# Design review: a minibinder against a DUF5615 protein

The target was a DUF5615 domain-containing protein from Pseudomonadota, possibly a single domain of a longer chain.

Target sequence: MKLLLDQNLSPRLVAALADVYPDTAHVRQFGLDKASDDALLAFARNRGFIVVSKDADFLNSQIIRDQSVKIVSIRHGNCSTKKIESILRCHADNAANLAATDGLSVLMLY

The site comprised the target's last strand, the loop leading into it, and nearby helices and loops. The starting binder had 64 residues and met this site mainly through its third strand.

Starting binder: SEEEIDIEIEEEEIASKEVRNDDGERLRIRLIRLRIRIRIKNGKGEREREFVKYVRIVENLDDN

Here is the predicted structure of the unmutated complex.
């Protein structure tokens, strides 16, 4: 599975999570750090990424416009980059299940 | 406008459980079924699509 971290997550997470998520990328690597949600979802669909975001508006866009893109939504409150790393590392099995399960579209992590 | 889109979403919780992770923290795991109905109206008529999506919610009940 490949994770695409949105602009609201630190690019440092790519290296920090490489042992568990070796195919992780950040939107800055593709010049997408100011792209609309719809453009980002289209990119993720075409490249086979699961989008990781803290933004609830991705769920609305994914539901309406691009049913094939899966999302990991981080819903924990004030998240430092270290806390986000811990959350994603702790839930690697849940992320793998999201990637492998047809019909499962969103993993929400509180 | 040329096209009007109406979206209805019905949510149903179909499973909920508590587990403990290896660190002893309590996790609540919920599975939500979304029934999504999209109705598209234009000058030629009305079309409707219905589909189902699932959402898994994992909440750490002992988060500090």
């Amino acid at each position: 599975m490949k994770l695409l971290l949105d602009q609201n997550l630190s690019p440092r997470l790519v290296a920090a999570l490489a042992d568990v998520y070796p195919d992780t990328a950040h939107v800055r690597q593709f010049g997408l750090d100011k792209a609309s949600d719809d453009a980002l979802l289209a990119f993720a669909r075409n490249r086979g990424f699961i989008v990781v975001s803290k933004d609830a508006d991705f769920l609305n866009s994914q539901i309406i416009r691009d049913q094939s893109v899966k999302i990991v939504s981080i819903r924990h409150g004030n998240c430092s980059t270290k806390k986000i790393e811990s959350i994603l590392r702790c839930h690697a099995d849940n992320a793998a299940n999201l990637a492998a399960t047809d019909g499962l579209s969103v993993l929400m992590l509180y | 406008s040329e096209e009007e889109i109406d979206i209805e979403i019905e949510e149903e919780e179909i499973a909920s459980k508590e587990v403990r992770n290896d660190d002893g923290e309590r996790l609540r795991i919920r599975l939500i079924r979304l029934r999504i109905r999209i109705r598209i109206k234009n000058g030629k008529g009305e079309r409707e699509r219905e589909f189902v999506k699932y959402v898994r919610i994992v909440e750490n009940l002992d988060d500090n």

Every structure and binding outcome here was computed, and none was measured. Each step made swaps in the template, meaning the best binder so far, and was judged against it.

## Step 1

The predicted affinity of Ile9→Thr/Ile38→Leu/Val55→Ala/Glu59→Pro came out far behind the template, with no reliable docking arrangement. Binder Val55 had packed on target Val106 and Met108, and Glu59 on target Tyr110; the two isoleucines had only grazed the target. Alanine removes bulk and proline disrupts strands, but neither could be singled out.

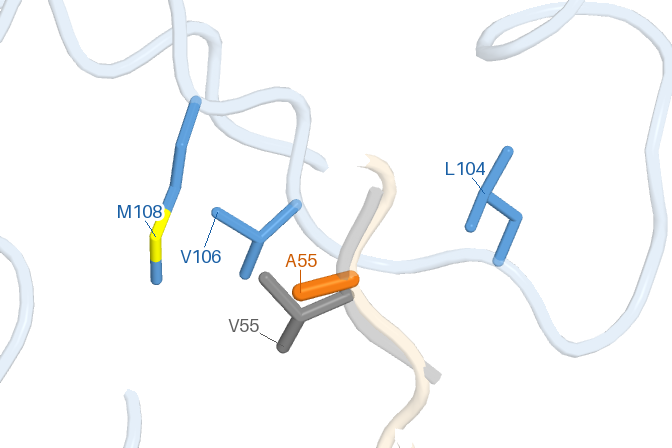
Val55→Ala beside target Leu104, Val106 and Met108, with the old side chain gray, the new one orange and target residues blue. Here and below, any dashes link polar atoms that lie close in one sampled model; the text goes by what most predictions agree on, which may be fewer bonds.

## Step 2

Checked in silico, Asp63→Gln looked like a downgrade. This binder loop aspartate had formed a salt bridge with target Lys83 and hydrogen-bonded to target His76. Neutral glutamine only brushed His76, so losing those interactions probably contributed.

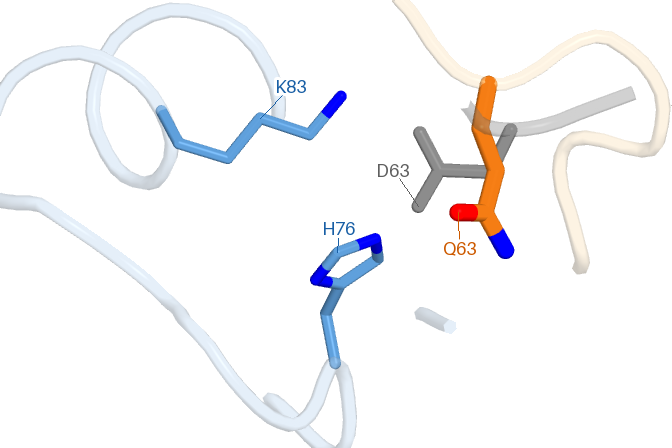
Asp63→Gln with target His76 and Lys83.

## Step 3

For Leu34→Tyr/Phe51→Ser/Lys53→Asn/Ile57→Trp, the computed binding call was much weaker, and no convincing complex emerged. Binder Lys53 had hydrogen-bonded to target Gln62, Phe51 had rested on target Gln67, and Ile57 on target Met108 and Tyr110. Leu34 had been peripheral. With so much disturbed, the cause stayed open.

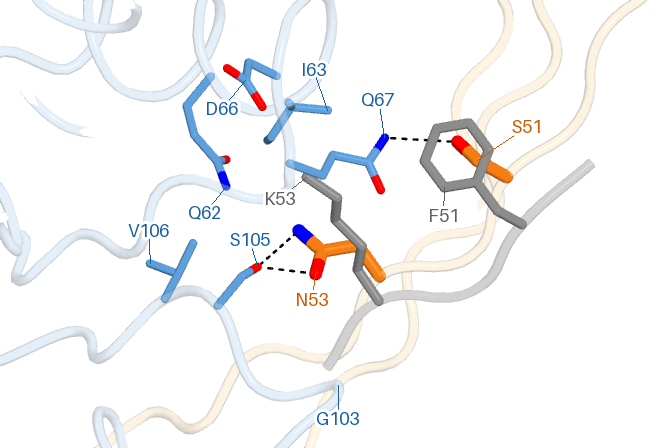
Lys53→Asn and Phe51→Ser near target Gln62, Gln67 and Ser105.

## Step 4

Ile7→Val/Arg56→Leu improved predicted binding and became the template. Binder Val7 still packed on target Ile64. Leu56 gave up arginine's hydrogen bond to target Asn97, but kept the packing on target Leu104 and Leu107 and the backbone pairing with Val106 and Met108. Leucine plausibly suited these greasy neighbors better than a charged residue, though the swaps were not separated.

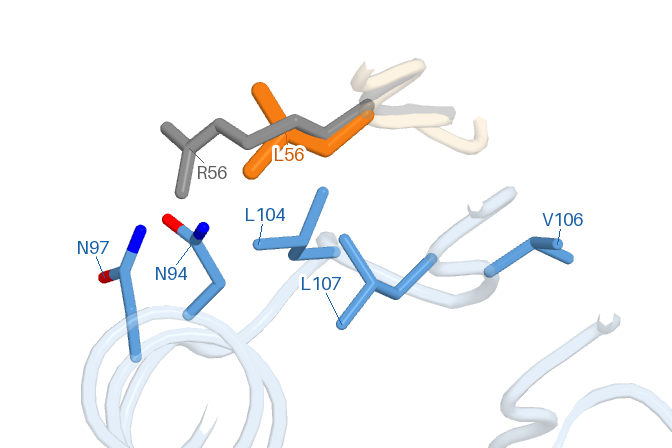
Arg56→Leu among target Asn97, Leu104 and Leu107.

## Step 5

The modelled affinity of Ile57→Val came out about even, and the template kept isoleucine. Both side chains packed on target Met108 and Tyr110, suggesting that the extra carbon added little.

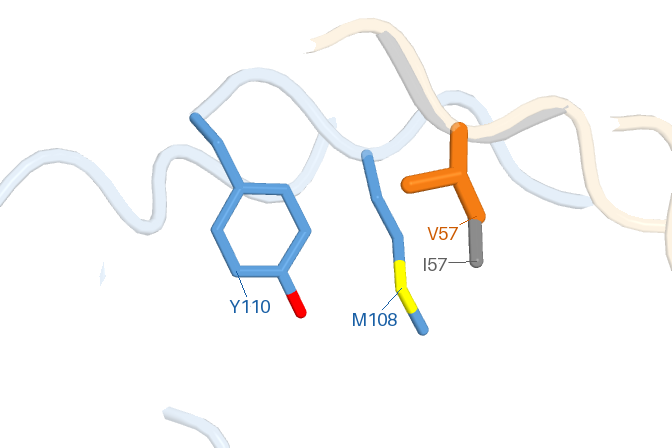
Ile57→Val against target Met108 and Tyr110.

## Step 6

In silico, Asn60→Val looked like a step down. Binder Asn60 had made a backbone hydrogen bond with target Tyr110, which valine scarcely reached. The bridge from binder Asp63 to target Lys83 also vanished. Asparagine may have supported a backbone shape that positioned the following loop.

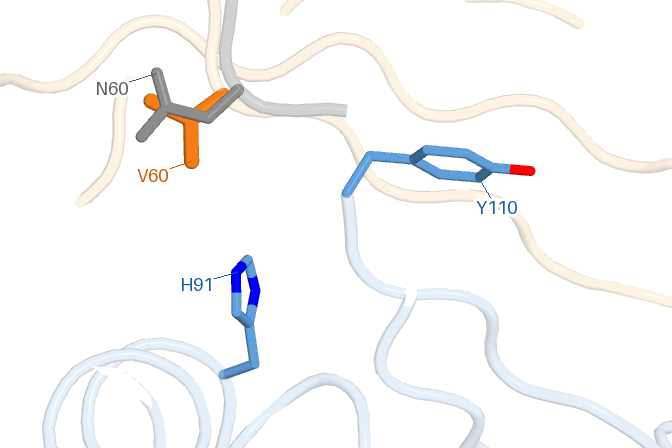
Asn60→Val near target His91 and Tyr110.

## Step 7

The call on Leu56→Tyr was greatly weakened predicted binding. Tyrosine kept the packing on target Leu104 and Leu107 and the backbone pairing, so the contacts did not explain the drop. The large, polar-tipped ring may have fitted poorly.

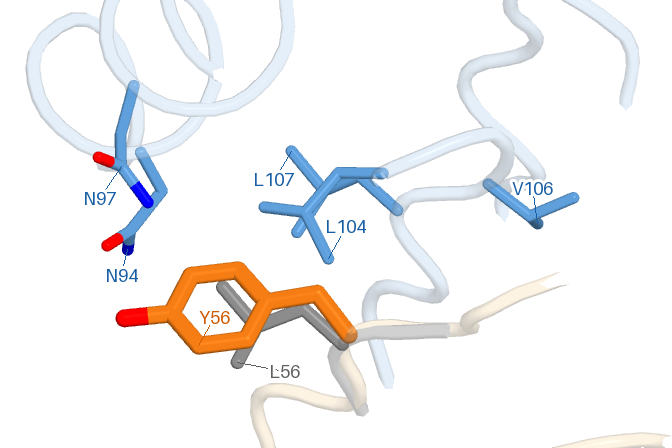
Leu56→Tyr among target Asn97, Leu104 and Leu107.

## Step 8

Val58→Ile strengthened predicted binding and was carried forward. Valine had packed on target His91 and Leu109. Isoleucine kept these, reached target Asn94 and Leu107 as well, and preserved the backbone bonds to Met108 and Tyr110. Its extra carbon apparently filled space between the target's helix and strand.

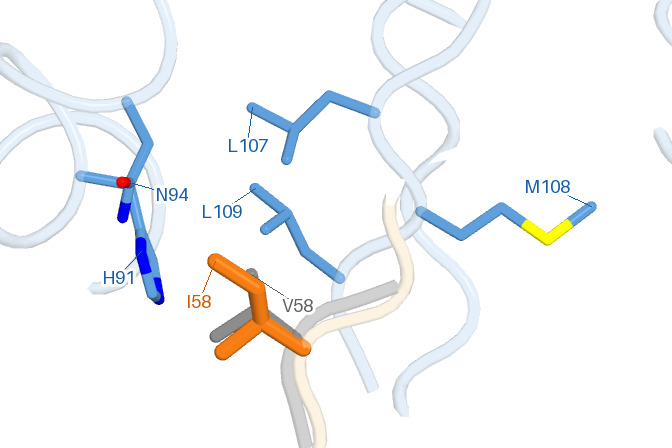
Val58→Ile among target His91, Asn94, Leu107 and Leu109.

## Step 9

The expected affinity of Ile36→Tyr/Leu56→Met fell behind the template. Binder Tyr36 packed on target Ile63, which isoleucine had only skimmed, and Met56 reproduced leucine's contacts. However, binder Lys53 lost a hydrogen bond to target Gln62. That loss or methionine's flexibility may have mattered.

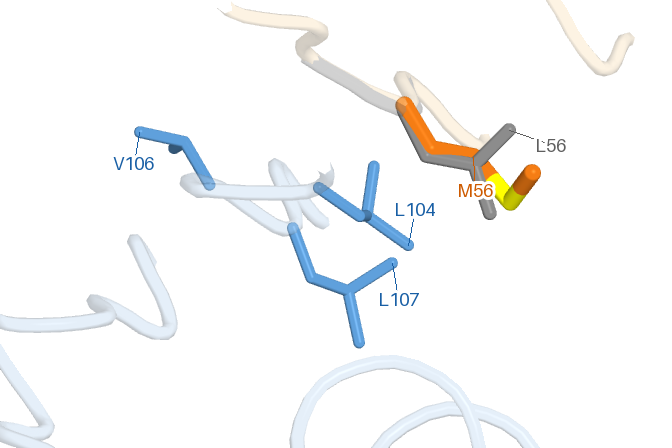
Leu56→Met beside target Leu104, Val106 and Leu107.

## Step 10

Checked computationally, Asn60→Trp looked like a large downgrade. Tryptophan settled on target Cys90, and the backbone bond to target Tyr110 disappeared. As with valine, a hydrophobic replacement seemed to disturb the end of the strand pairing.

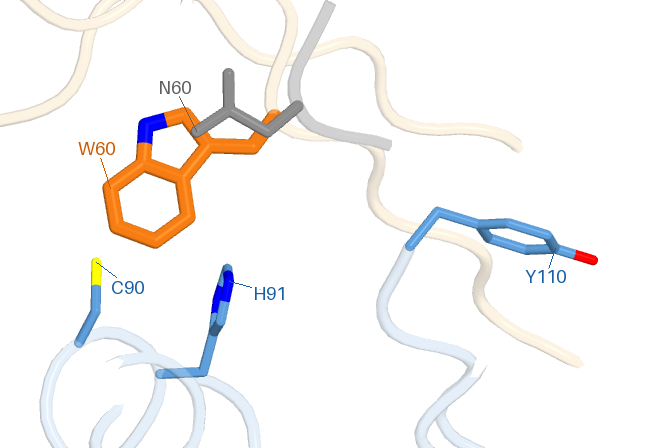
Asn60→Trp near target Cys90, His91 and Tyr110.

## Step 11

For Leu31→Glu/Leu56→Phe, the prediction was weaker binding. Binder position 31 lost its faint touch on target Leu104. Phe56 kept the backbone pairing but packed on Leu104 instead of target Leu107, and binder Lys53 again lost a bond to target Gln62. The result echoed the earlier ring at 56, although glutamate could have contributed.

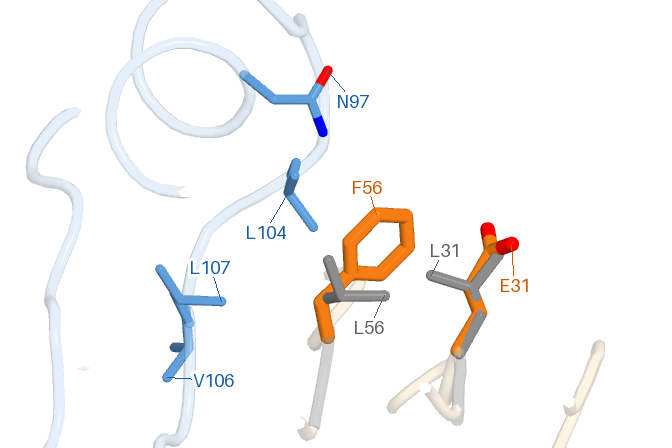
Leu56→Phe and Leu31→Glu with target Leu104, Val106 and Leu107.

## Step 12

Leu31→Val/Arg49→Lys/Tyr54→Leu/Ile58→Phe sharply weakened predicted binding. Binder positions 31 and 49 lost marginal contacts with target Leu104 and Asp66, respectively. Leu54 still lay on target Gly103 and Leu104, and Phe58 kept all of isoleucine's partners. These small differences did not account for so large a fall.

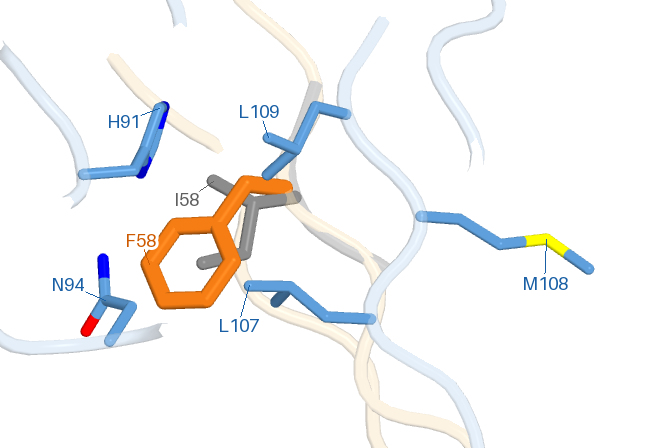
Ile58→Phe among target His91, Asn94, Leu107 and Leu109.

## Step 13

The computed affinity of Lys53→Met/Asp63→Asn came out level, leaving the template unchanged. Methionine shed lysine's hydrogen bonds to target Gln62, Ile63 and Arg65 but still packed on Ile63 and Ser105. Binder Asn63 lost the bridge to target Lys83, while Val7 regained packing on target Ile64. Either both swaps were tolerated or a gain offset a loss.

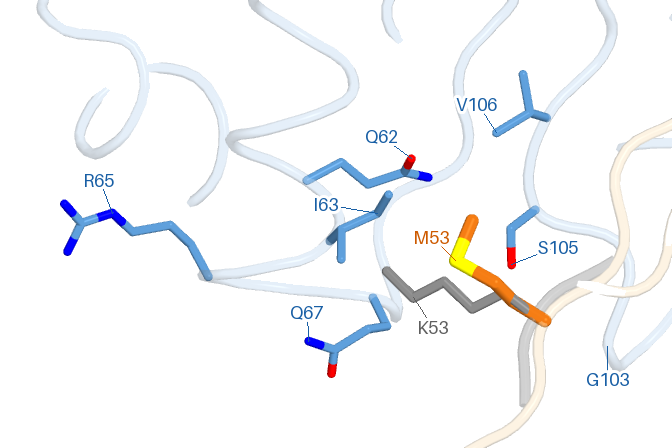
Lys53→Met near target Gln62, Ile63, Arg65 and Ser105.

## Step 14

In silico, Ile36→Val/Lys41→Arg/Phe51→Tyr/Lys53→Met looked like an upgrade, and all four swaps entered the template. Binder Phe51 had packed on target Ile64, Arg65 and Asp66; tyrosine instead lay on Gln67 and hydrogen-bonded to the backbone of Ile63. Met53 again kept lysine's packing without its hydrogen bonds, and Arg41 made no lasting contact.

Binder Val36 and Ile9 now packed on target Ile63, and binder Ile5 and Val7 on target Ile64. Fuller burial of this hydrophobic pair was a plausible reason, though no single swap could be credited.

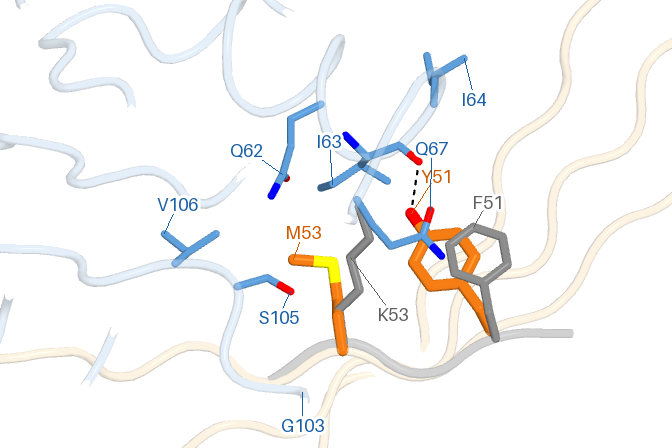
Lys53→Met and Phe51→Tyr around target Ile63, Ile64, Gln67 and Ser105.

## Step 15

The modelled call for Arg49→Tyr/Val55→Gly was much weaker binding. Position 49 lost its hydrogen bond to target Gln67, and binder Ile5 left target Ile64. Glycine gave up valine's packing on target Val106 and Met108. Being a poor strand former, it may also have loosened the paired backbone.

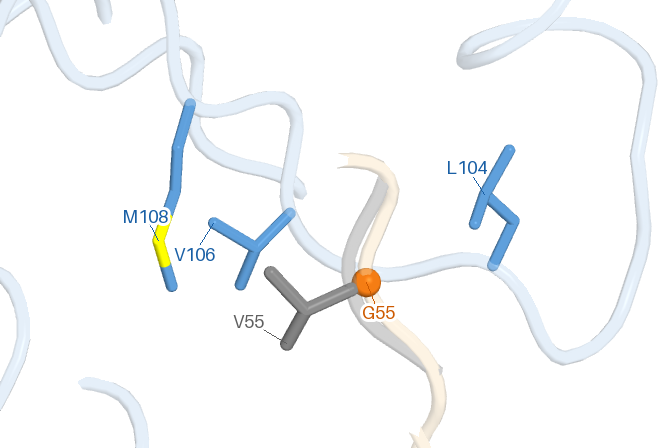
Val55→Gly beside target Leu104, Val106 and Met108.

## Step 16

Tyr51→His/Met53→Trp/Val55→Tyr/Ile57→Phe greatly weakened predicted binding and left no trustworthy docked model. These alternating positions on one face of the binder strand had covered target Ile63, Gln67, Ser105, Val106, Met108 and Tyr110. Three added rings probably overcrowded that face.

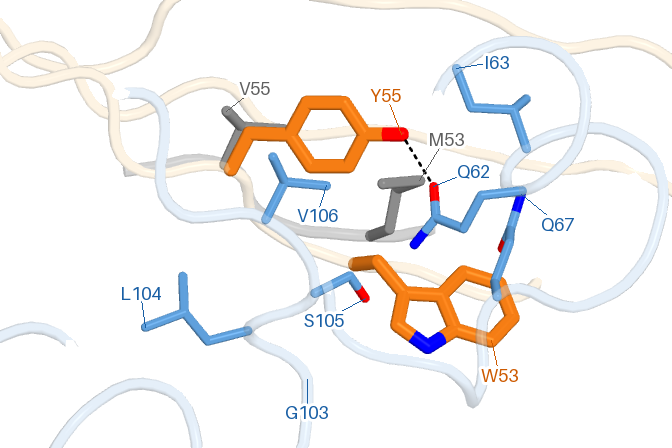
Met53→Trp and Val55→Tyr near target Ile63, Ser105 and Val106.

## Step 17

The predicted affinity of Tyr54→Leu/Ile58→Asn trailed the template by a wide margin. Leu54 kept tyrosine's contacts. Asn58 held the backbone pairing and target His91 but lost target Asn94, Leu107 and Leu109, suggesting a poor match for this largely nonpolar pocket. Packing on target Ile63 and Ile64 also thinned, and binder Tyr51 replaced Arg49 in bonding to target Gln67.

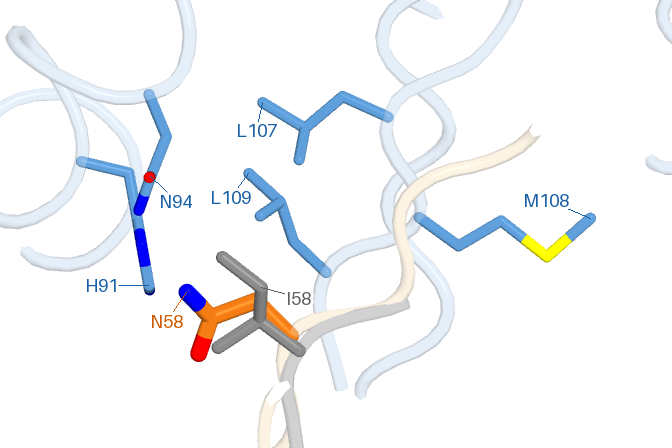
Ile58→Asn among target His91, Asn94, Leu107 and Leu109.

## Step 18

Checked in silico, Ile9→Leu/Leu31→Met/Tyr51→Arg/Val55→Ala looked like a downgrade. Binder Met31 gained packing on target Leu104, and Arg51 bonded to target Gln67 instead of the Ile63 backbone. Meanwhile, Leu9 withdrew from target Ile63, Ala55 lost valine's packing, and binder Ile5 and Ile38 left target Ile64. The hydrophobic losses seemed to outweigh the gains.

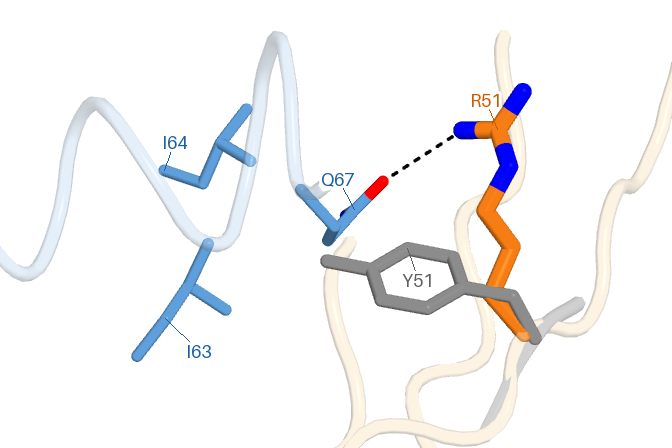
Tyr51→Arg with target Ile63, Ile64 and Gln67.

## Step 19

For Ile5→Glu/Leu31→Phe/Val36→Trp/Ile58→Phe, the prediction was far weaker binding. Binder positions 5, 7, 9 and 36 all lost their packing on target Ile63 or Ile64, despite new binder contacts with target Gln67. Phe31 only grazed target Leu104, and Phe58 kept isoleucine's partners. Uncovering the isoleucine pair probably hurt, although a misfit at 58 remained possible.

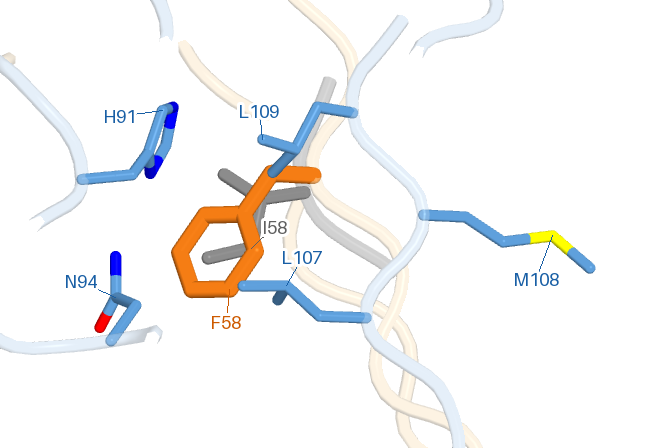
Ile58→Phe against target His91, Asn94, Leu107 and Leu109.

## The resulting design

The best design came from step 14 and carried Ile7→Val/Ile36→Val/Lys41→Arg/Phe51→Tyr/Lys53→Met/Arg56→Leu/Val58→Ile. It was predicted to bind far better than the start, with a confidently modelled interface.

Final binder: SEEEIDVEIEEEEIASKEVRNDDGERLRIRLIRLRVRIRIRNGKGEREREYVMYVLIIENLDDN

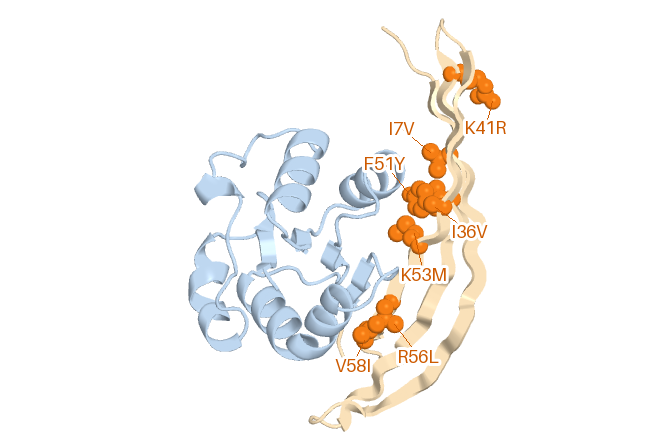
The final complex, with the target pale blue, the binder pale orange and side chains changed from the start as orange spheres.

## What this target wanted

The predictions favored a binder strand, positions 54 to 60, paired backbone to backbone with the target from Gly103 to Tyr110 and lined with moderately sized aliphatic side chains. Isoleucine at binder 58, between target His91, Asn94, Leu107 and Leu109, was the only gain isolated by a single swap. Leucine was preferred at 56, valine at 55, and either isoleucine or valine served at 57. Asn60 closed the pairing, and Asp63, facing target Lys83, did better than glutamine.

They also favored covering target Ile63 and Ile64 with aliphatic residues at binder 5, 7, 9, 36 and 38, supported by Met53 and the hydrogen bond from Tyr51. That evidence came from combined swaps.

The clearest things to avoid were tyrosine at 56 and valine or tryptophan at 60. Rings at 55, 57 or 58, alanine or glycine at 55, asparagine at 58, leucine at 54 and proline at 59 appeared only in combinations with weaker predicted binding, so they remained suspects. Several poor variants kept nearly all their contacts, so touching the same residues was no assurance of a good fit.